# Mutating a minibinder against SdhE

The target was FAD assembly factor SdhE from Alphaproteobacteria.

Target sequence: MVRDHGVAQALTPLYIRPHMTIDHDSRLRRLRFRAWHRGFREADLILGPFADTHGPNLTPEQFDTLETLLEQSDREIYAWIVGQEPTPAKFETDVMAMIRTFRFQAHASRPAGDGA

Starting binder sequence: SERERKIRRVLRKVAERFLKIFEEYEIYESEDMAKAIEQLNFRAFKKQAEKVAKELGREVDDDDVYEVKKRLIELFRQ

Structure prediction before any mutation:
Amino acid sequence: MVRDHGVAQALTPLYIRPHMTIDHDSRLRRLRFRAWHRGFREADLILGPFADTHGPNLTPEQFDTLETLLEQSDREIYAWIVGQEPTPAKFETDVMAMIRTFRFQAHASRPAGDGA
Amino acid sequence: SERERKIRRVLRKVAERFLKIFEEYEIYESEDMAKAIEQLNFRAFKKQAEKVAKELGREVDDDDVYEVKKRLIELFRQ
């Protein structure tokens, strides 16, 4: 099963795409880092796991939207996600809907702590 | 000079903390590390710097934190 290390070397350079693919992977890694390290509150516990789970499969447009969203303050983002405050029109997107669905499913599936 | 020693000690520990975190995210290149710090909210960076300073028995104000962040970015870019 361990693929020959030489074959893995040969498969990597041309199939991983040039600088555009590498730039996307780097942006994803930094995005995940930012999503997890915002301020340790409820936002981190939603945005971090969301970025890990959905980040790799977002379209470029969705990714740009998420990057822009993560530039906003933690308190505002959380308030928009939970409906405490109206979401600005530019953030009322399919990405926001995905985050809300993700949060609801994660919360509803918890076998123990059912926070409040 | 006392402030300079404080800044250097805080910088050292903050760098160590972020290097461990960066390994988890497979952020290995110096430029990517620098960009990651640049893109981090100041508030989030400040929390890390304040934690480190308290572990060292010191206090940092916003000017100190800005200096640590700036030097950390420079450190990752050489």

All structures and binding outcomes here were predicted from computer models of the interface, and none was measured.

## Trial 1: Positions 21, 27 and 47

Valine in place of the binder's Ile21, glutamine in place of Ile27 and leucine in place of Lys47 were predicted to diminish binding. Ile21 had rested on target Phe33, Ile27 had lain against target Arg29 and Arg30, and Lys47 had hydrogen-bonded to the backbone of target Gly39. The variant had no reliable pose, so its contacts were unknown. The starting design remained the parent sequence, the one to beat.

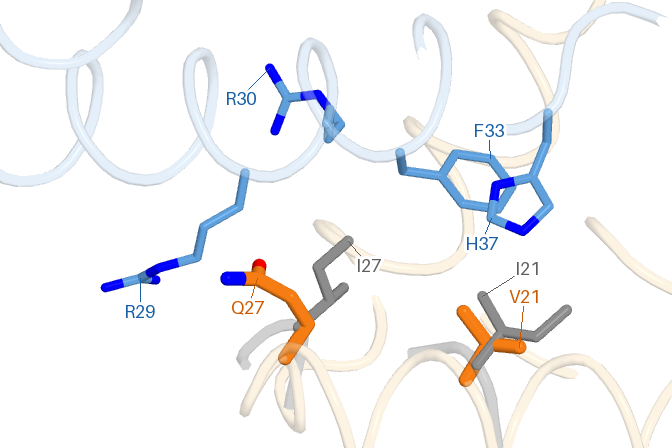
Binder Gln27 and Val21 overlaid on the parent pose near target Arg29, Arg30 and Phe33, with old side chains gray, new ones orange and target residues blue. Dashes in these pictures mark polar contacts in a single prediction; a bond that most other predictions lack is treated as absent in the text.

## Trial 2: Positions 22, 40 and 41

Arginine in place of Phe22, proline in place of Leu40 and aspartate in place of Asn41 underperformed in silico. Phe22, in the first helix, and Leu40, in a loop, had both contacted target Phe33, while Asn41 only grazed the target. Losing hydrophobic cover for that ring was a plausible cause.

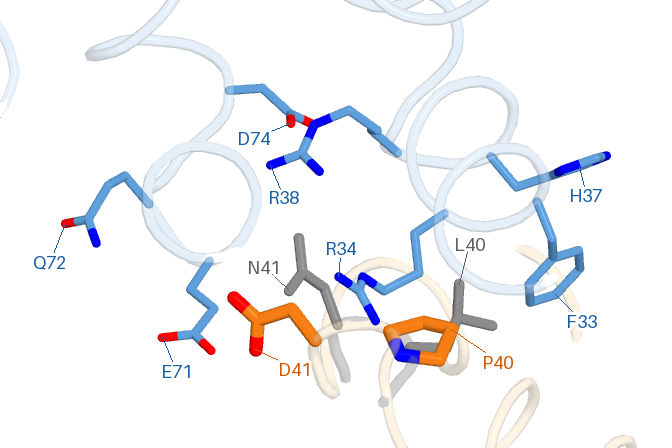
Binder Asp41 and Pro40 overlaid on the parent pose near target Phe33, His37, Arg38 and Asp74.

## Trial 3: Position 44

Tryptophan in place of Ala44 was predicted to destabilize the complex. This alanine, in the binder's third helix, had sat against target Arg38. The variant could not be placed with confidence, but a bulky indole may not have fitted where a methyl group had.

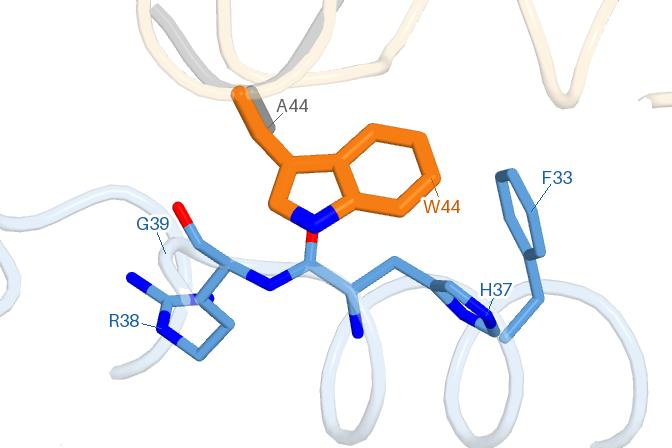
Binder Trp44 superimposed on the parent pose beside target His37, Arg38 and Gly39.

## Trial 4: Position 39

Arginine in place of Gln39 was predicted to be damaging. From the binder's second helix, the glutamine had leaned on target Arg34 and hydrogen-bonded to it. The new contacts were unresolved, although a positive charge facing target Arg30 and Arg34 would probably have been repelled.

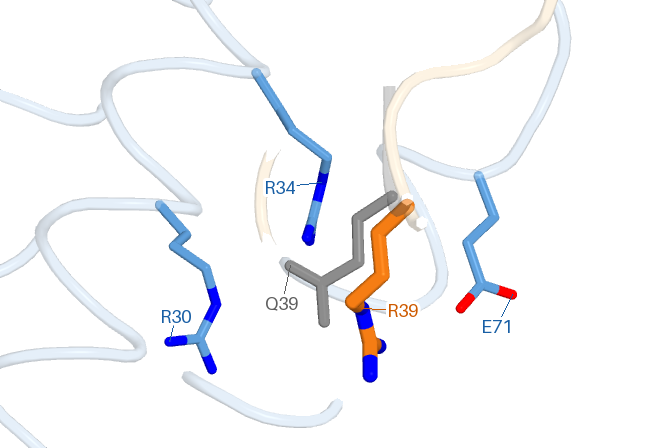
Binder Arg39 overlaid on the parent pose near target Arg30, Arg34 and Glu71.

## Trial 5: Positions 21, 22 and 36

A variant with phenylalanine in place of Ile21, asparagine in place of Phe22 and leucine in place of Ala36 underperformed in silico. All three original residues had touched target Phe33, and Ala36 also met target Arg30. Crowding by the larger side chains or the polarity of asparagine could have spoiled this fit.

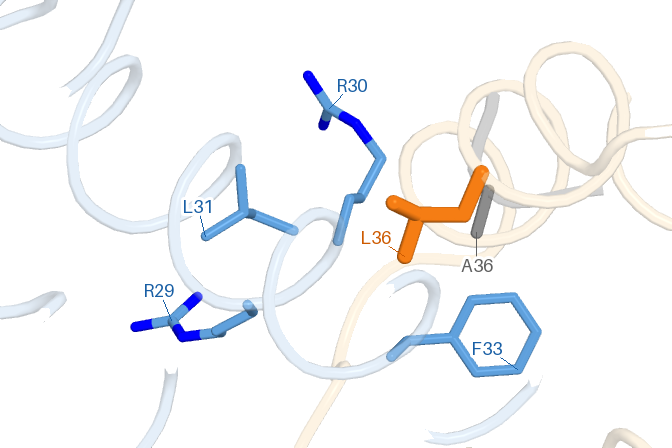
Binder Leu36 set on the parent pose beside target Arg30 and Phe33.

## Trial 6: Position 40

Alanine in place of Leu40 was predicted to diminish binding. The leucine had reached from its loop to target Phe33 and His37. No dependable pose emerged, but alanine was probably too short to cover those rings, suggesting that being nonpolar was not enough here.

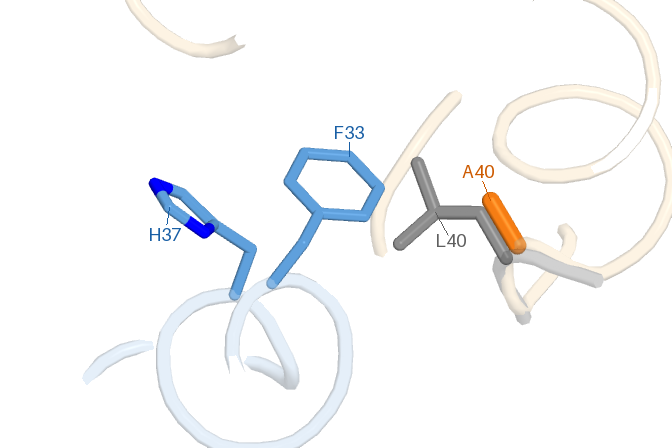
Binder Ala40 overlaid on the parent pose near target Phe33 and His37.

## Trial 7: Position 40

Asparagine in place of Leu40 was predicted to be damaging. Asparagine is close to leucine in size, but its polar amide is costly to bury against target Phe33. Together with the alanine result, this suggested that the position needed both reach and hydrophobicity.

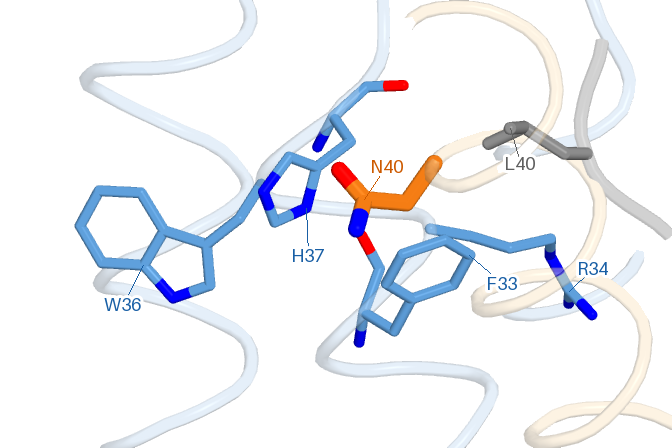
Binder Asn40 superimposed on the parent pose near target Phe33, Arg34 and His37.

## Trial 8: Positions 21, 22 and 39

Histidine in place of Ile21, isoleucine in place of Phe22 and tyrosine in place of Gln39 were predicted to destabilize the complex. The first two mutations altered side chains that had flanked target Phe33, and the third removed the amide bonded to target Arg34. Without a trustworthy pose, their effects could not be separated.

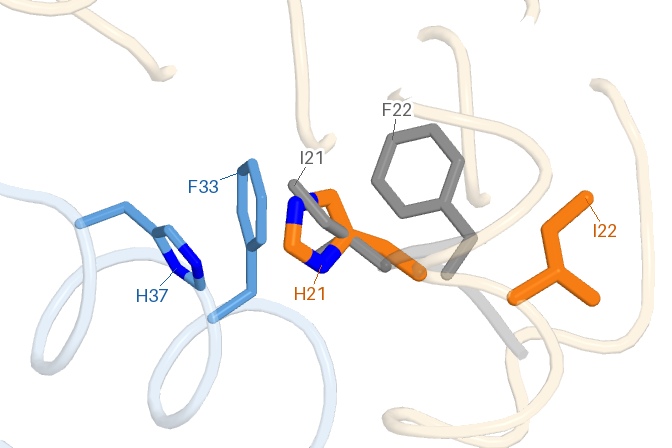
Binder His21 and Ile22 overlaid on the parent pose near target Phe33 and His37.

## Trial 9: Positions 21, 25 and 32

With asparagine in place of Ile21, glutamate in place of Tyr25 and glutamine in place of Asp32, the binder underperformed in silico. Tyr25, a helical turn from Ile21, had spread across target Arg32, Phe33, Trp36 and His37. Asp32 had formed a hydrogen bond to target Ser26 and a salt bridge with target Arg30. Giving up either the nonpolar surface or the charge pair could have accounted for the decline.

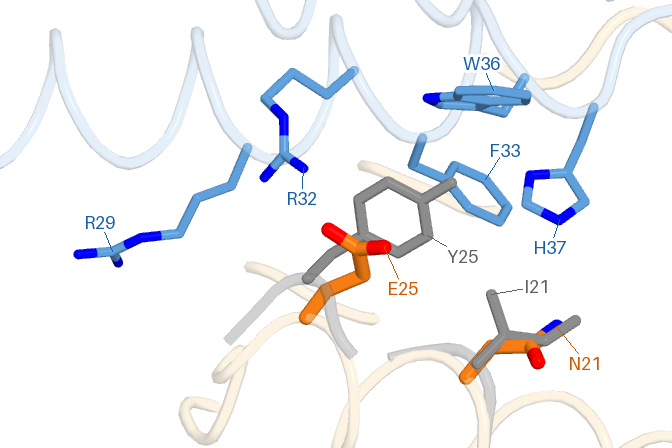
Binder Glu25 and Asn21 set on the parent pose near target Arg32, Phe33, Trp36 and His37.

## Trial 10: Positions 27, 35 and 39

Phenylalanine in place of Ile27, glutamate in place of Lys35 and aspartate in place of Gln39 were predicted to diminish binding. Between them, the original residues had contacted target Arg29, Arg30 and Arg34. Acids would seem to suit such a patch, so charge alone did not explain the result. The ring at position 27 may have fitted poorly, but no mutation was isolated.

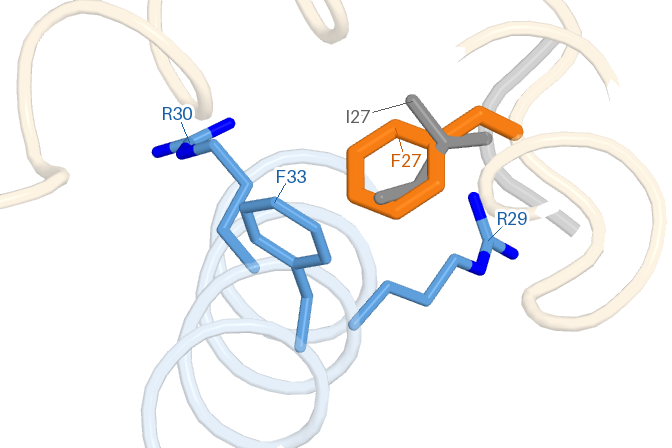
Binder Phe27 overlaid on the parent pose beside target Arg29, Arg30 and Phe33.

## Trial 11: Positions 32, 36 and 44

Methionine in place of Asp32, threonine in place of Ala36 and leucine in place of Ala44 were predicted to be damaging. Methionine could not keep the salt bridge with target Arg30, and both alanines had occupied sites against the target where larger groups might have clashed. The parent sequence was still the starting design.

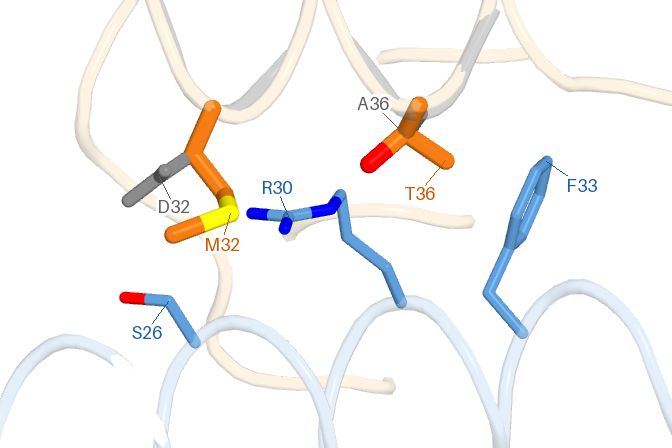
Binder Met32 and Thr36 superimposed on the parent pose near target Ser26, Arg30 and Phe33.

## Trial 12: Position 39

Glutamate in place of Gln39 was predicted to boost binding. Where glutamine had offered target Arg34 a hydrogen bond, glutamate formed salt bridges with target Arg30 and Arg34 while still lying against the latter. It kept nearly the same shape and added a complementary charge, the likely source of the gain and consistent with arginine's poor showing here. Glu39 was carried forward in the new parent sequence.

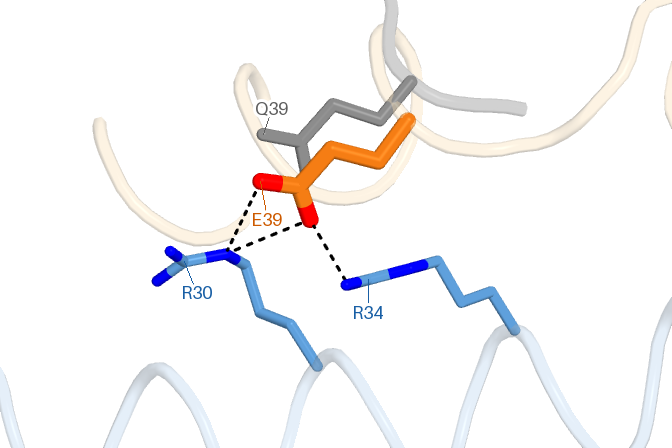
Glutamate in place of binder Gln39, with target Arg30 and Arg34.

## Trial 13: Position 27

Tyrosine in place of Ile27 was predicted to diminish binding sharply. The loop isoleucine had nestled against target Arg29 and Arg30, whose side chains have nonpolar stems beneath their charged tips. The variant's pose was uncertain, but a compact aliphatic group may have suited that surface better than a long aromatic one. The earlier glutamine and phenylalanine variants agreed with this reading, although both carried other mutations.

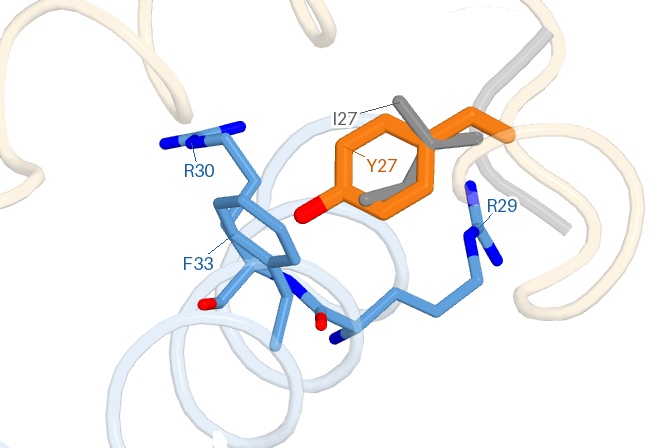
Binder Tyr27 overlaid on the parent pose near target Arg29, Arg30 and Phe33.

## Trial 14: Positions 36, 40 and 43

Tryptophan in place of both Ala36 and Leu40, with valine in place of Arg43, was predicted to destabilize the complex severely. Ala36 had abutted target Arg30 and Phe33, Leu40 had met target Phe33, Arg34 and His37, and Arg43 had made only glancing contact. Two indoles probably overfilled the space around target Phe33, though no reliable model confirmed it.

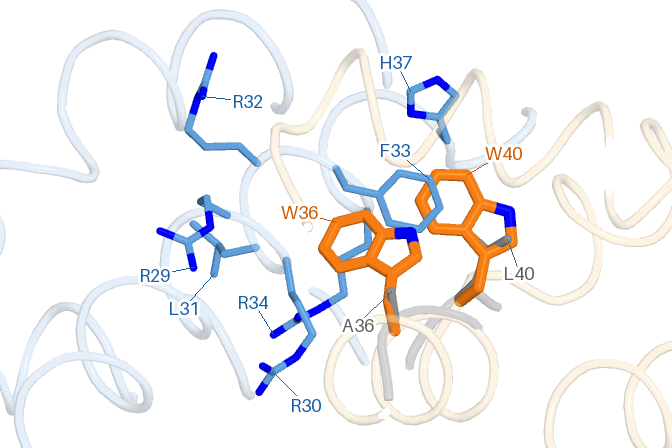
Binder Trp40 and Trp36 set on the parent pose near target Arg30, Phe33, Arg34 and His37.

## Trial 15: Positions 22, 41 and 44

Leucine in place of Phe22, tryptophan in place of Asn41 and serine in place of Ala44 underperformed in silico by a wide margin. In the parent sequence, Phe22 touched target Phe33, Asn41 hydrogen-bonded to target Asp74, and Ala44 rested on target Arg38. Disturbing any of these could have contributed, and the mutations were dropped.

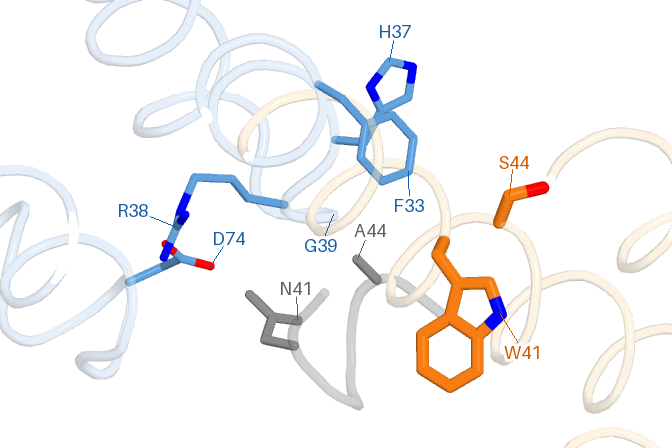
Binder Ser44 and Trp41 overlaid on the parent pose near target His37, Arg38 and Asp74.

## Trial 16: Positions 24, 43 and 44

Lysine in place of Glu24, glutamate in place of Arg43 and glycine in place of Ala44 were predicted to be strongly advantageous. Position 24 had no consistent target contact before or after, and position 43 still only brushed target Arg38 and Gly39. Where Ala44 had rested on target Arg38, however, Gly44 formed a backbone-to-backbone hydrogen bond with it, and binder Asn41 settled against the same arginine.

Removing the methyl group may have let the backbones approach, which would fit the poorer results of every variant with a larger residue at position 44. The charge reversals could also have mattered, so glycine could not take sole credit. All three mutations joined the parent sequence.

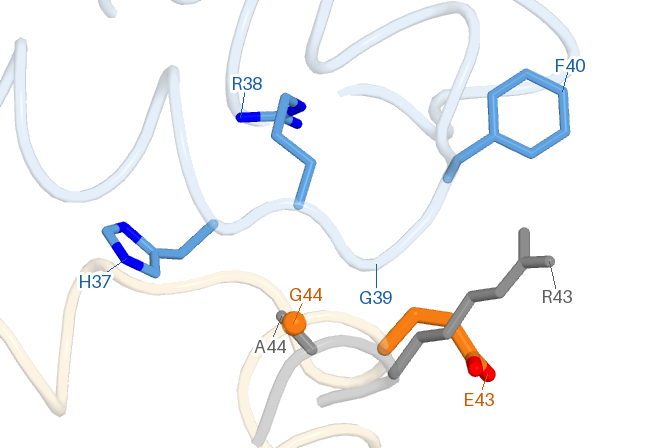
Glycine in place of binder Ala44 and glutamate in place of binder Arg43, with target His37, Arg38, Gly39 and Phe40.

## Trial 17: Position 35

Leucine in place of Lys35 was predicted to stabilize the complex. The lysine, in the second helix, had lain against target Arg30, bringing like charges close together. Leucine kept the contact without the charge, so relief of repulsion was the likely benefit. The earlier glutamate here had also removed the positive charge, but its companion mutations may have masked any gain. Leu35 was retained.

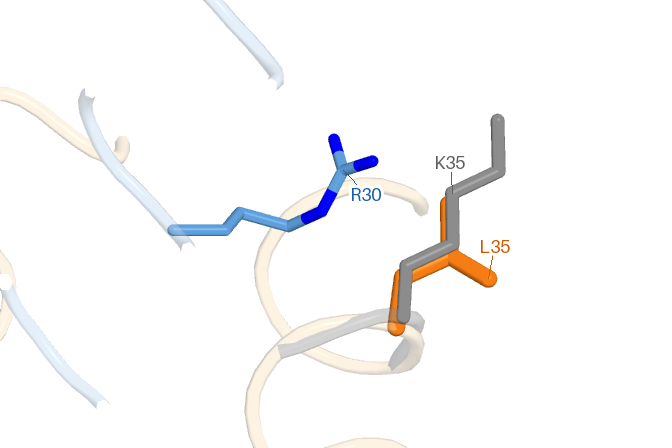
Leucine in place of binder Lys35, with target Arg30.

## The resulting design

The best design came from trial 17 and far outperformed the starting one in silico, with a confidently modelled interface. Its new residues were Lys24, Leu35, Glu39, Glu43 and Gly44.

Final binder sequence: SERERKIRRVLRKVAERFLKIFEKYEIYESEDMALAIEELNFEGFKKQAEKVAKELGREVDDDDVYEVKKRLIELFRQ

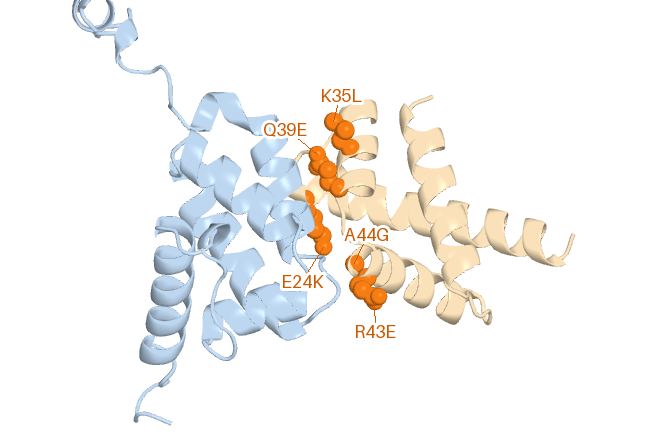
The whole final complex, with the target pale blue, the binder pale orange and side chains that differ from the start as orange spheres.

## What SdhE wanted from a binder

The predictions favored a hydrophobic cradle for target Phe33, built from binder Phe18, Ile21, Phe22, Tyr25, Ile27, Ala36 and Leu40. Single mutations supported keeping medium-sized aliphatic side chains at positions 27 and 40. Evidence for isoleucine at 21, aromatics at 22 and 25 and alanine at 36 came only from contacts and combined mutations, and Phe18 was never varied.

Around that core, the models favored complementing the target's arginines: binder Asp32 paired with target Arg30, binder Glu39 bridged target Arg30 and Arg34, and an uncharged leucine served at position 35. Target Arg38 was held through its backbone by binder Asn41 and Gly44.

The predictions argued against positive charge at binder positions 35 and 39, a short or polar residue at 40, large rings at 27 and 44, and probably added bulk at 36.